An arginine on a loop, surrounded by light-chain residues of the starting antibody, is the most distinctive residue of this site on a response regulatory domain-containing protein from Gemmatimonadota. Acidic residues lie nearby, and neighbouring helices offer another arginine and a hydrophobic patch. All structures and binding effects here are computed rather than measured, and may be mistaken.

Target sequence: MPTPDDDATRLAVLIISHDPLASALLGAAVEIAGHAPHFPQDGERVRVSLLRVRPRLVLVDCEHDEACSESFVGPSLMTGARILLFRSSRSRVPVKDFVSRLGLRTVELPSDSAFLMQQIRDSLAH

Starting antibody Fv: VH: QVQLQQSGGGSVKPGGSLKLSCSASGFTFNDYFVSWVRQTPEKRLEWVASMHTELFTTYPDTVKGRFTISRDTVKNIVYLQMSSLRSEDTAMYYCVREYEYLDYWGQGTTVTVSS VL: DVLLTQTPLSLPVSLGEQASISCRSSQSLLLSNGYNYLEWYLQKPGQSPKLLIYKASDRYSGVPDRFSGSGSGTDFTLKISRVEAEDLGIYYCFQGTFYPYTFGGGTKLEIK

Structure prediction before any mutation:
């Protein structure tokens, strides 16, 4: 078990993507950043994942039809979670209006691991 | 044993207000979402409110601005405050526990809005 | 809004017969995770609705295996293999993925 100080600084991060490779890479980035990665269970609606995990940060794939929506992001923000969106640089899906209206950050992939870890740490700061 | 006990229904004239209550035992609302669903005299079911947290609530356009869902976490009670009531709000109102599904429904309370 | 259209509105049956109820959705309920999020509820006379089926085909705890759900995307079916007296009431399909949550109009299962 980590020490009490390690527990106090190790925060839950919920990672939502249908792409298993992206999920694994982001999970590893979260671990290396010193935090706890969590994922939706099979067949679980993402709003249930939010209630179960109670995360400090949610990483959302913009290709995820259920999670990349105001109906999910709104409740997430209201629980005090921070949101970091990511998308492929090749994506043809337009950035949705709620993203700019809510002041959400989007990170393009591919991206180097140091940059990803810094984005995760910055999103979790305080 | 899971129970949802509802109260607060009754008859009012158009433009009036009522506050419905839903008391839970056997579980705490903190671990669930809560919805209010009404059943019209014609037996249609209509969703009217959901609550994730005290700060995030959602409503259909038909009741938005007139209905407010809230909760008392200490007493484990959920409320539906209804104002500016119309005759079309006449229905049996159910409070409903929700996690992945609407898995437990209260016994219902009747609201009648008529002149 | 997601419109759910149930047919038939009334379904008279004899006890022991098979019953079949249809629900058609105006939008696909199949999400990119591969699951269909459609539910079936039964309201017996004088009672509150109760959950029967979730994710289109999964029986809720305690629901007899004579109830089965099927379908994908926009077309869904609830079947009762041998109707019993306790199965009588109004059946509703429901979707709770897209706001506003919506119910089908109901199908009354009743004795011929």
């Amino acid at each position: 078990m980590p020490t009490p100080d390690d527990d106090a600084t190790r925060l839950a991060v919920l990672i939502i993507s249908h792409d298993p490779l992206a999920s694994a890479l982001l999970g590893a980035a979260v671990e290396i950043a010193g935090h706890a990665p969590h994922f939706p269970q099979d067949g679980e609606r993402v709003r249930v994942s939010l209630l179960r995990v109670r995360p400090r940060l949610v990483l959302v794939d913009c290709e995820h039809d259920e999670a990349c929506s105001e109906s999910f992001v709104g409740p997430s923000l209201m629980t005090g979670a921070r949101i970091l969106l990511f998308r492929s640089s090749r994506s043809r899906v337009p950035v949705k209006d709620f993203v700019s209206r809510l002041g959400l950050r989007t990170v393009e992939l591919p991206s180097d691991s140091a940059f990803l870890m810094q984005q995760i740490r910055d999103s979790l700061a305080h | 044993q899971v129970q949802l006990q509802q109260s607060g229904g009754g008859s009012v004239k158009p433009g009036g207000s009522l506050k419905l209550s839903c008391s839970a035992s056997g579980f705490t609302f903190n671990d669930y979402f809560v919805s209010w669903v009404r059943q019209t005299p014609e037996k249609r079911l209509e969703w009217v409110a959901s609550m994730h947290t005290e700060l995030f609530t959602t409503y259909p356009d038909t009741v938005k601005g007139r209905f407010t869902i809230s909760r008392d976490t200490v007493k484990n009670i959920v409320y539906l405050q209804m104002s500016s009531l119309r005759s079309e709000d006449t229905a049996m109102y159910y409070c409903v526990r929700e996690y992945e599904y609407l898995d437990y429904w209260g016994q219902g309370t009747t609201v009648t809005v008529s002149s | 809004d997601v419109l759910l259209t149930q047919t038939p509105l009334s379904l008279p049956v004899s006890l022991g017969e098979q019953a079949s109820i249809s629900c058609r959705s105006s939008q696909s309920l199949l999400l990119s995770n591969g699951y269909n999020y459609l539910e079936w509820y039964l309201q017996k006379p004088g009672q509150s609705p109760k959950l029967l089926i979730y994710k289109a085909s999964d029986r809720y705890s305690g629901v007899p295996d004579r109830f089965s759900g099927s379908g994908s995307g926009t077309d869904f079916t609830l079947k009762i293999s041998r109707v019993e007296a306790e199965d009588l009431g109004i059946y509703y399909c429901f979707q709770g993925t897209f706001y506003p949550y919506t119910f089908g109009g109901g199908t009354k299962l009743e004795i011929k």

Numbering is sequential along each chain. Antibody residues are marked heavy-chain or light-chain, and their contact partners belong to the target. Each variant is built on and compared with the running best, initially the starting antibody, and its edits are carried forward only where stated.

## Variant 1

Heavy-chain Y32L+F56M is predicted to weaken binding. In CDR-H1, position 32 loses a marginal contact with target L51. In CDR-H2, methionine rests against target P75 as phenylalanine did. A flat ring may suit proline better, but the contacts change too little to explain the result.

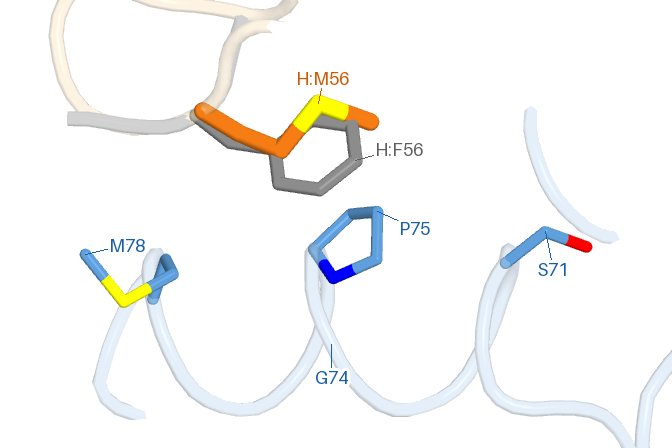
Heavy-chain F56M near target P75 and M78, with the old side chain gray, the new one orange and target residues blue. Each close-up shows one of several predicted models, with close polar atoms joined by dashes; a bond that most other predictions lack is treated as absent in the text.

## Variant 2

With light-chain Y35F+Y37W+Y101P, predicted affinity decreases sharply. The original CDR-L1 tyrosines hydrogen-bond to target D42 and the G43 backbone, while the CDR-L3 tyrosine only grazes R47. The variant cannot be placed reliably, so its contacts are unknown. Losing the hydroxyls or distorting CDR-L3 with proline could be responsible.

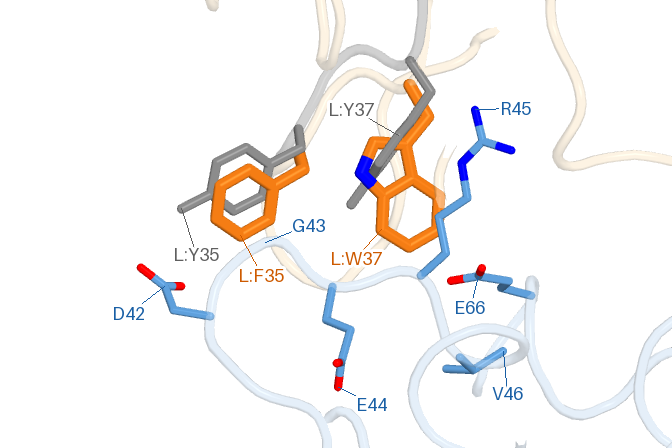
Light-chain Y35F+Y37W beside target D42, G43 and R45.

## Variant 3

Heavy-chain D31N + light-chain T97D is predicted to improve binding. The CDR-H1 edit trades a salt bridge to target R54 for a hydrogen bond. In CDR-L3, where threonine scarcely reached R45 and R47, aspartate forms salt bridges with both, plausibly the more useful place for a negative charge. This becomes the running best.

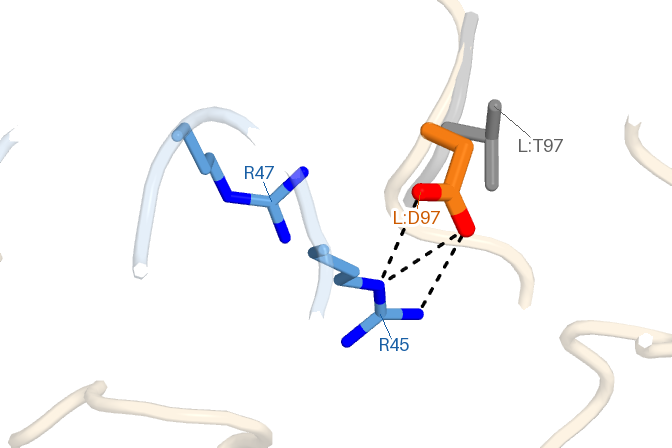
Light-chain T97D with target R45 and R47.

## Variant 4

Predicted affinity is lower for heavy-chain L55N+Y99K+E100R. Position 55 in CDR-H2 remains marginal to target M78. In CDR-H3, lysine gives up the tyrosine's packing on V48 and L51, and arginine loses the glutamate's packing on E44 and V48. Relieving the like-charge pairing with E44 apparently does not compensate.

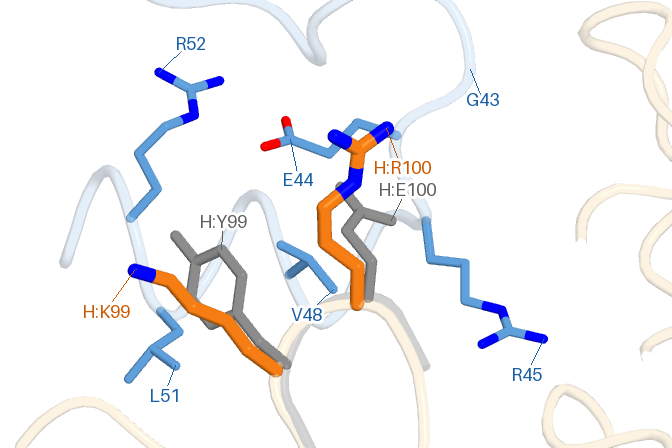
Heavy-chain Y99K+E100R near target E44, V48 and L51.

## Variant 5

Heavy-chain E100K + light-chain N33F is predicted to impair binding severely. Lysine keeps a backbone hydrogen bond to target R45 but loses packing on E44 and V48. In CDR-L1, phenylalanine turns a glancing contact into packing against I16, S17, H18, P40 and H64. Positive charge near the arginines, or crowding by the ring, may outweigh that added surface.

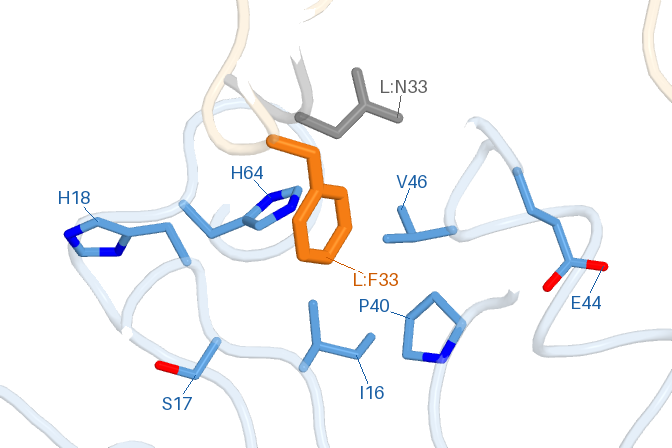
Light-chain N33F among target I16, S17, H18, P40 and H64.

## Variant 6

Predicted binding is reduced by heavy-chain Y101S + light-chain D97I. Serine removes a faint CDR-H3 contact with target R45. Isoleucine still lies against R45 but cannot form the salt bridges to R45 and R47, which seems the likelier cost.

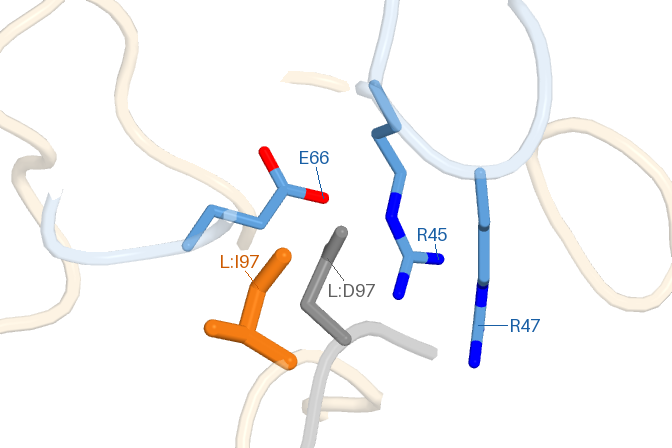
Light-chain D97I beside target R45 and R47.

## Variant 7

With heavy-chain F33Y + light-chain L30K+P100T, predicted affinity increases. The CDR-H1 tyrosine stays against target L51, and its hydroxyl allows a new hydrogen bond to the R47 backbone. Neither light-chain position makes lasting contact, although nearby light-chain F98 gains packing on R47 and light-chain E39 loses its salt bridge to R45. Credit cannot be divided, and all three edits enter the running best.

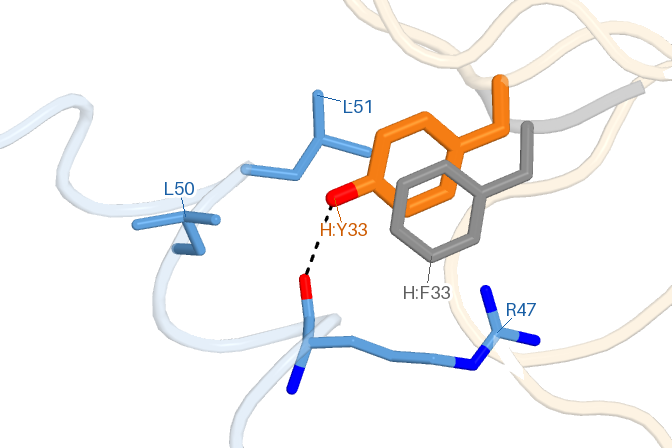
Heavy-chain F33Y with target R47, L50 and L51.

## Variant 8

Heavy-chain E98Y + light-chain L31Y+S32Q leaves predicted binding essentially unchanged. The CDR-H3 salt bridge to target R47 becomes a hydrogen bond with ring packing. In CDR-L1, tyrosine covers D65 and E66 where leucine covered R45 and E66, and glutamine keeps the bond to H18 while adding others to E63 and D65. These gains may offset the lost charge pair.

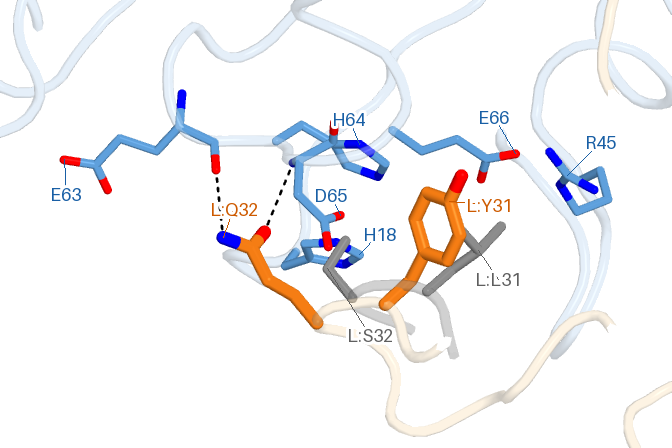
Light-chain L31Y+S32Q near target H18, E63, D65 and E66.

## Variant 9

Light-chain L31Y+N33S is predicted to strengthen binding. Tyrosine again shifts the packing from target R45 and E66 to D65 and E66, while the smaller serine withdraws from G43 and E44 and just brushes H18. A broad ring beside a compact neighbour may fit these loops better, though neither edit is tested alone. The pair joins the running best.

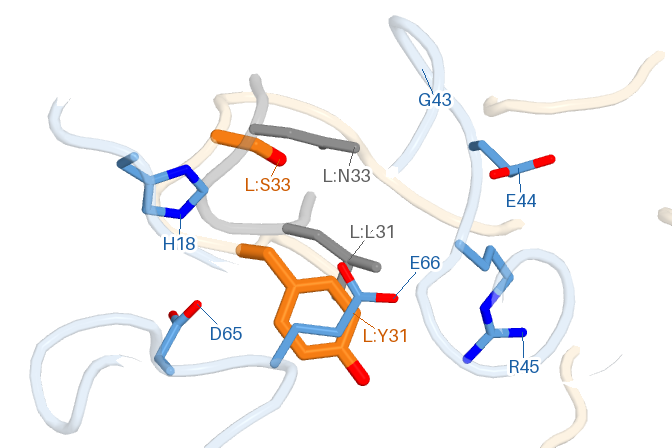
Light-chain L31Y+N33S near target H18, D65 and E66.

## Variant 10

Predicted affinity is much lower with heavy-chain F56G + light-chain K55D. Glycine abandons the ring's packing on target P75 and M78. The CDR-L2 aspartate gains a salt bridge to R45 where lysine only skimmed G43, but the antibody shifts and light-chain contacts with D65 are lost. The new charge pair seems a poor exchange for these anchors.

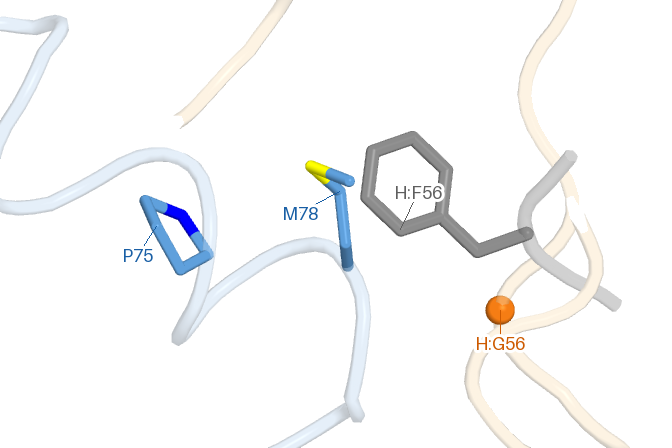
Heavy-chain F56G opposite target P75 and M78.

## Variant 11

For light-chain S32E+Y99D, predicted affinity decreases. Glutamate loses the serine's side-chain hydrogen bonds to target H18 and D65 and brings like charge close to D65. In CDR-L3, aspartate forfeits the tyrosine's packing on P75. Both surfaces appear ill suited to an acid.

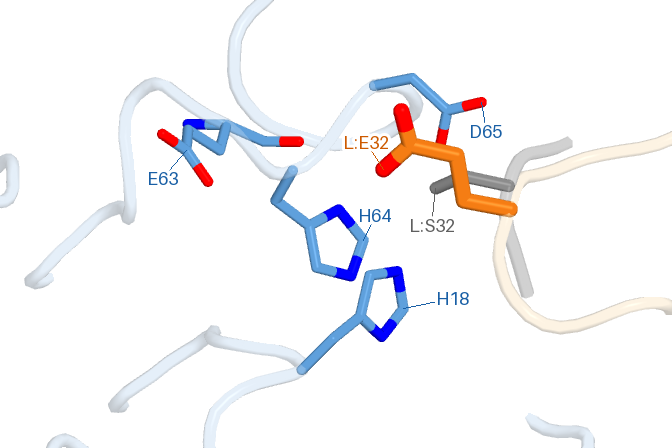
Light-chain S32E beside target H18 and D65.

## Variant 12

Heavy-chain N30F + light-chain G96Q has no clear effect on predicted affinity. The CDR-H1 position keeps its backbone hydrogen bond to target R54, adding ring packing, and the CDR-L3 position keeps its own to R45. Reliance on the backbone may explain the tolerance.

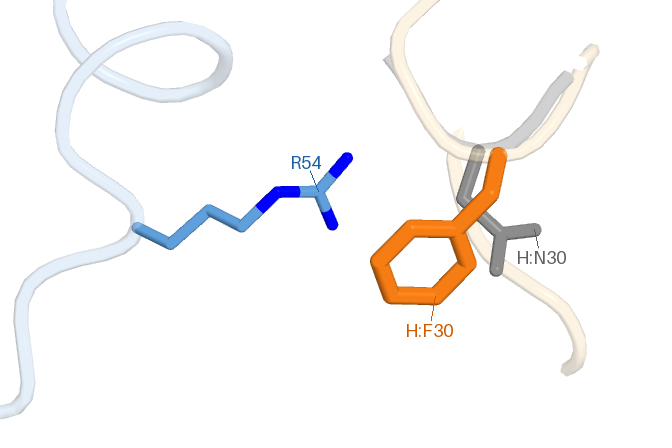
Heavy-chain N30F against target R54.

## Variant 13

Light-chain D97V+F98L is predicted to weaken binding. Valine packs against target R45 and E66, replacing an aspartate that now only skirts the arginines. Leucine turns toward S71 and F72, leaving the phenylalanine's site on R47, L50 and P75. Losing the ring or the charge may outweigh new backbone hydrogen bonds to R47.

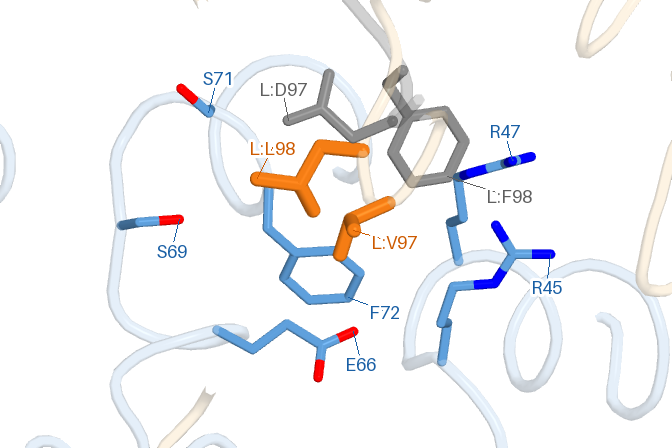
Light-chain D97V+F98L near target R45, R47, S71 and F72, with the old binder overlaid on the new pose.

## Variant 14

Heavy-chain Y33F+E100Y + light-chain Y31F greatly reduces predicted affinity. Heavy-chain F33 keeps its packing but loses the hydrogen bond to the target R47 backbone. Heavy-chain Y100 reaches Q41, E44 and V48 where glutamate made little contact, and light-chain F31 still covers D65 and E66. The missing bond may contribute, but the contacts do not fully explain so large a drop.

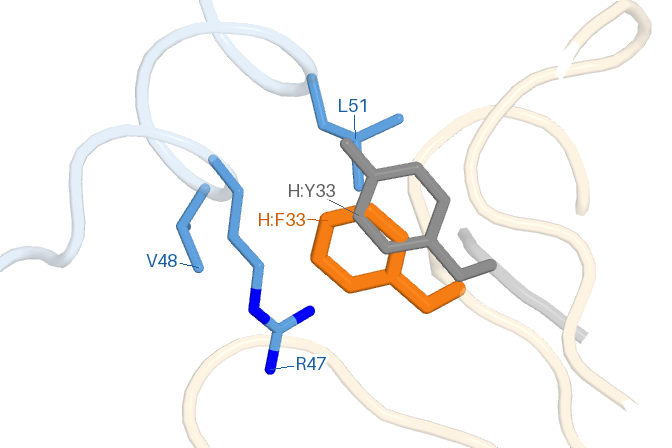
Heavy-chain Y33F with target R47, V48 and L51.

## Variant 15

Predicted binding is strongly reduced for light-chain S33L+Y35N+Y37P. Leucine moves from the edge of target H18 onto H64. Asparagine and proline lose the tyrosines' hydrogen bonds to D42 and G43, although proline still meets R45. Together with variant 2, this suggests that the tyrosines secure this loop, though proline may also bend CDR-L1.

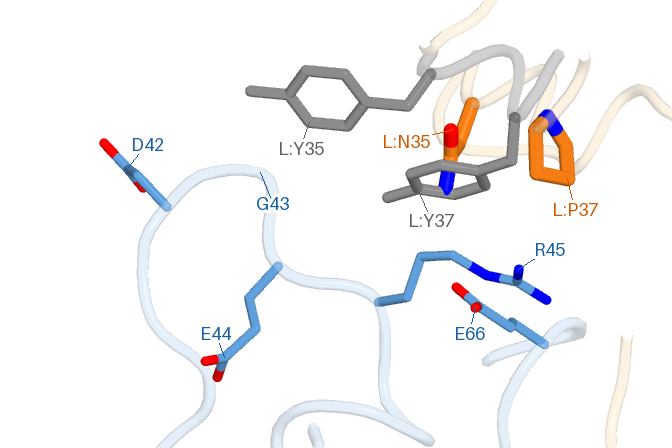
Light-chain Y35N+Y37P near target D42, G43 and R45.

## Variant 16

With heavy-chain N30V+N31S, predicted binding is about the same. Valine preserves the backbone hydrogen bond to target R54, and serine, like asparagine, only grazes L51 and R54. These CDR-H1 side chains seem to matter little.

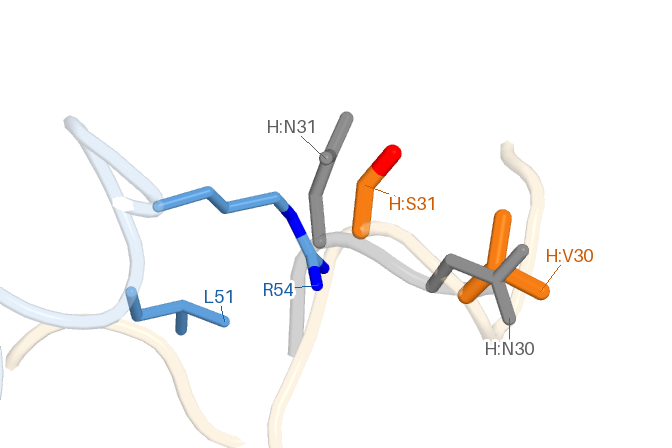
Heavy-chain N30V+N31S beside target L51 and R54.

## Variant 17

Light-chain G96S+D97T is predicted to impair binding markedly. Serine replaces glycine's backbone hydrogen bond to target R45 with a side-chain one, and threonine keeps only a faint contact with R47. Since glutamine is tolerated at position 96, the lost backbone bond or neighbouring charge is a likelier cause than bulk.

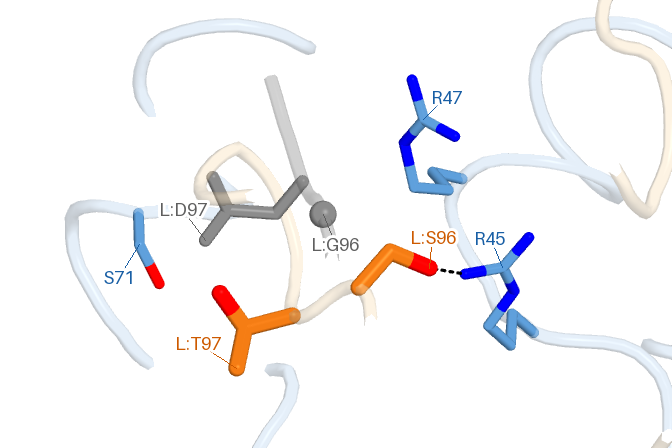
Light-chain G96S+D97T near target R45, R47 and S71.

## Final design and site preferences

The overall best is variant 9, which carries heavy-chain D31N+F33Y and light-chain L30K+L31Y+N33S+T97D+P100T. Its interface is modelled with confidence, and its predicted affinity is far higher than that of the starting antibody.

Final sequence: VH: QVQLQQSGGGSVKPGGSLKLSCSASGFTFNNYYVSWVRQTPEKRLEWVASMHTELFTTYPDTVKGRFTISRDTVKNIVYLQMSSLRSEDTAMYYCVREYEYLDYWGQGTTVTVSS VL: DVLLTQTPLSLPVSLGEQASISCRSSQSLKYSSGYNYLEWYLQKPGQSPKLLIYKASDRYSGVPDRFSGSGSGTDFTLKISRVEAEDLGIYYCFQGDFYTYTFGGGTKLEIK

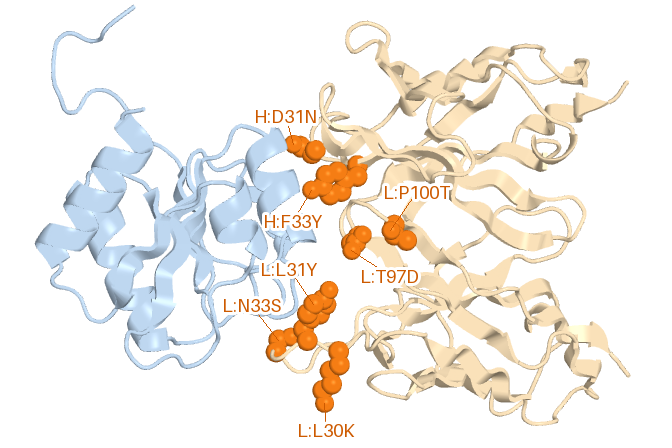
The final complex, with the target pale blue, the binder pale orange and side chains that differ from the start as orange spheres.

The predictions favor surrounding target R45 and R47 with acids, tyrosine hydroxyls and backbone hydrogen bonds, supplied by heavy-chain Y33 and E98 and light-chain Y37, G96 and Y101. They also favor aspartate at light-chain 97: its salt bridges do not persist, yet every variant replacing it fares worse, always alongside another edit.

On the helices, they favor aromatic rings, with heavy-chain Y99 on target V48 and L51, and heavy-chain F56 and light-chain F98 and Y99 around P75. On the loops, they favor neutral hydrogen-bond donors and rings: light-chain Y35 and Y37 at target D42 and G43, and light-chain Y31 and S32 at D65, with a small residue at light-chain 33. Heavy-chain 30 and 31 appear permissive.

Judging from these combined edits, the changes to avoid are removing those rings or hydroxyls, placing an acid beside target D65, and putting a basic residue at heavy-chain 100.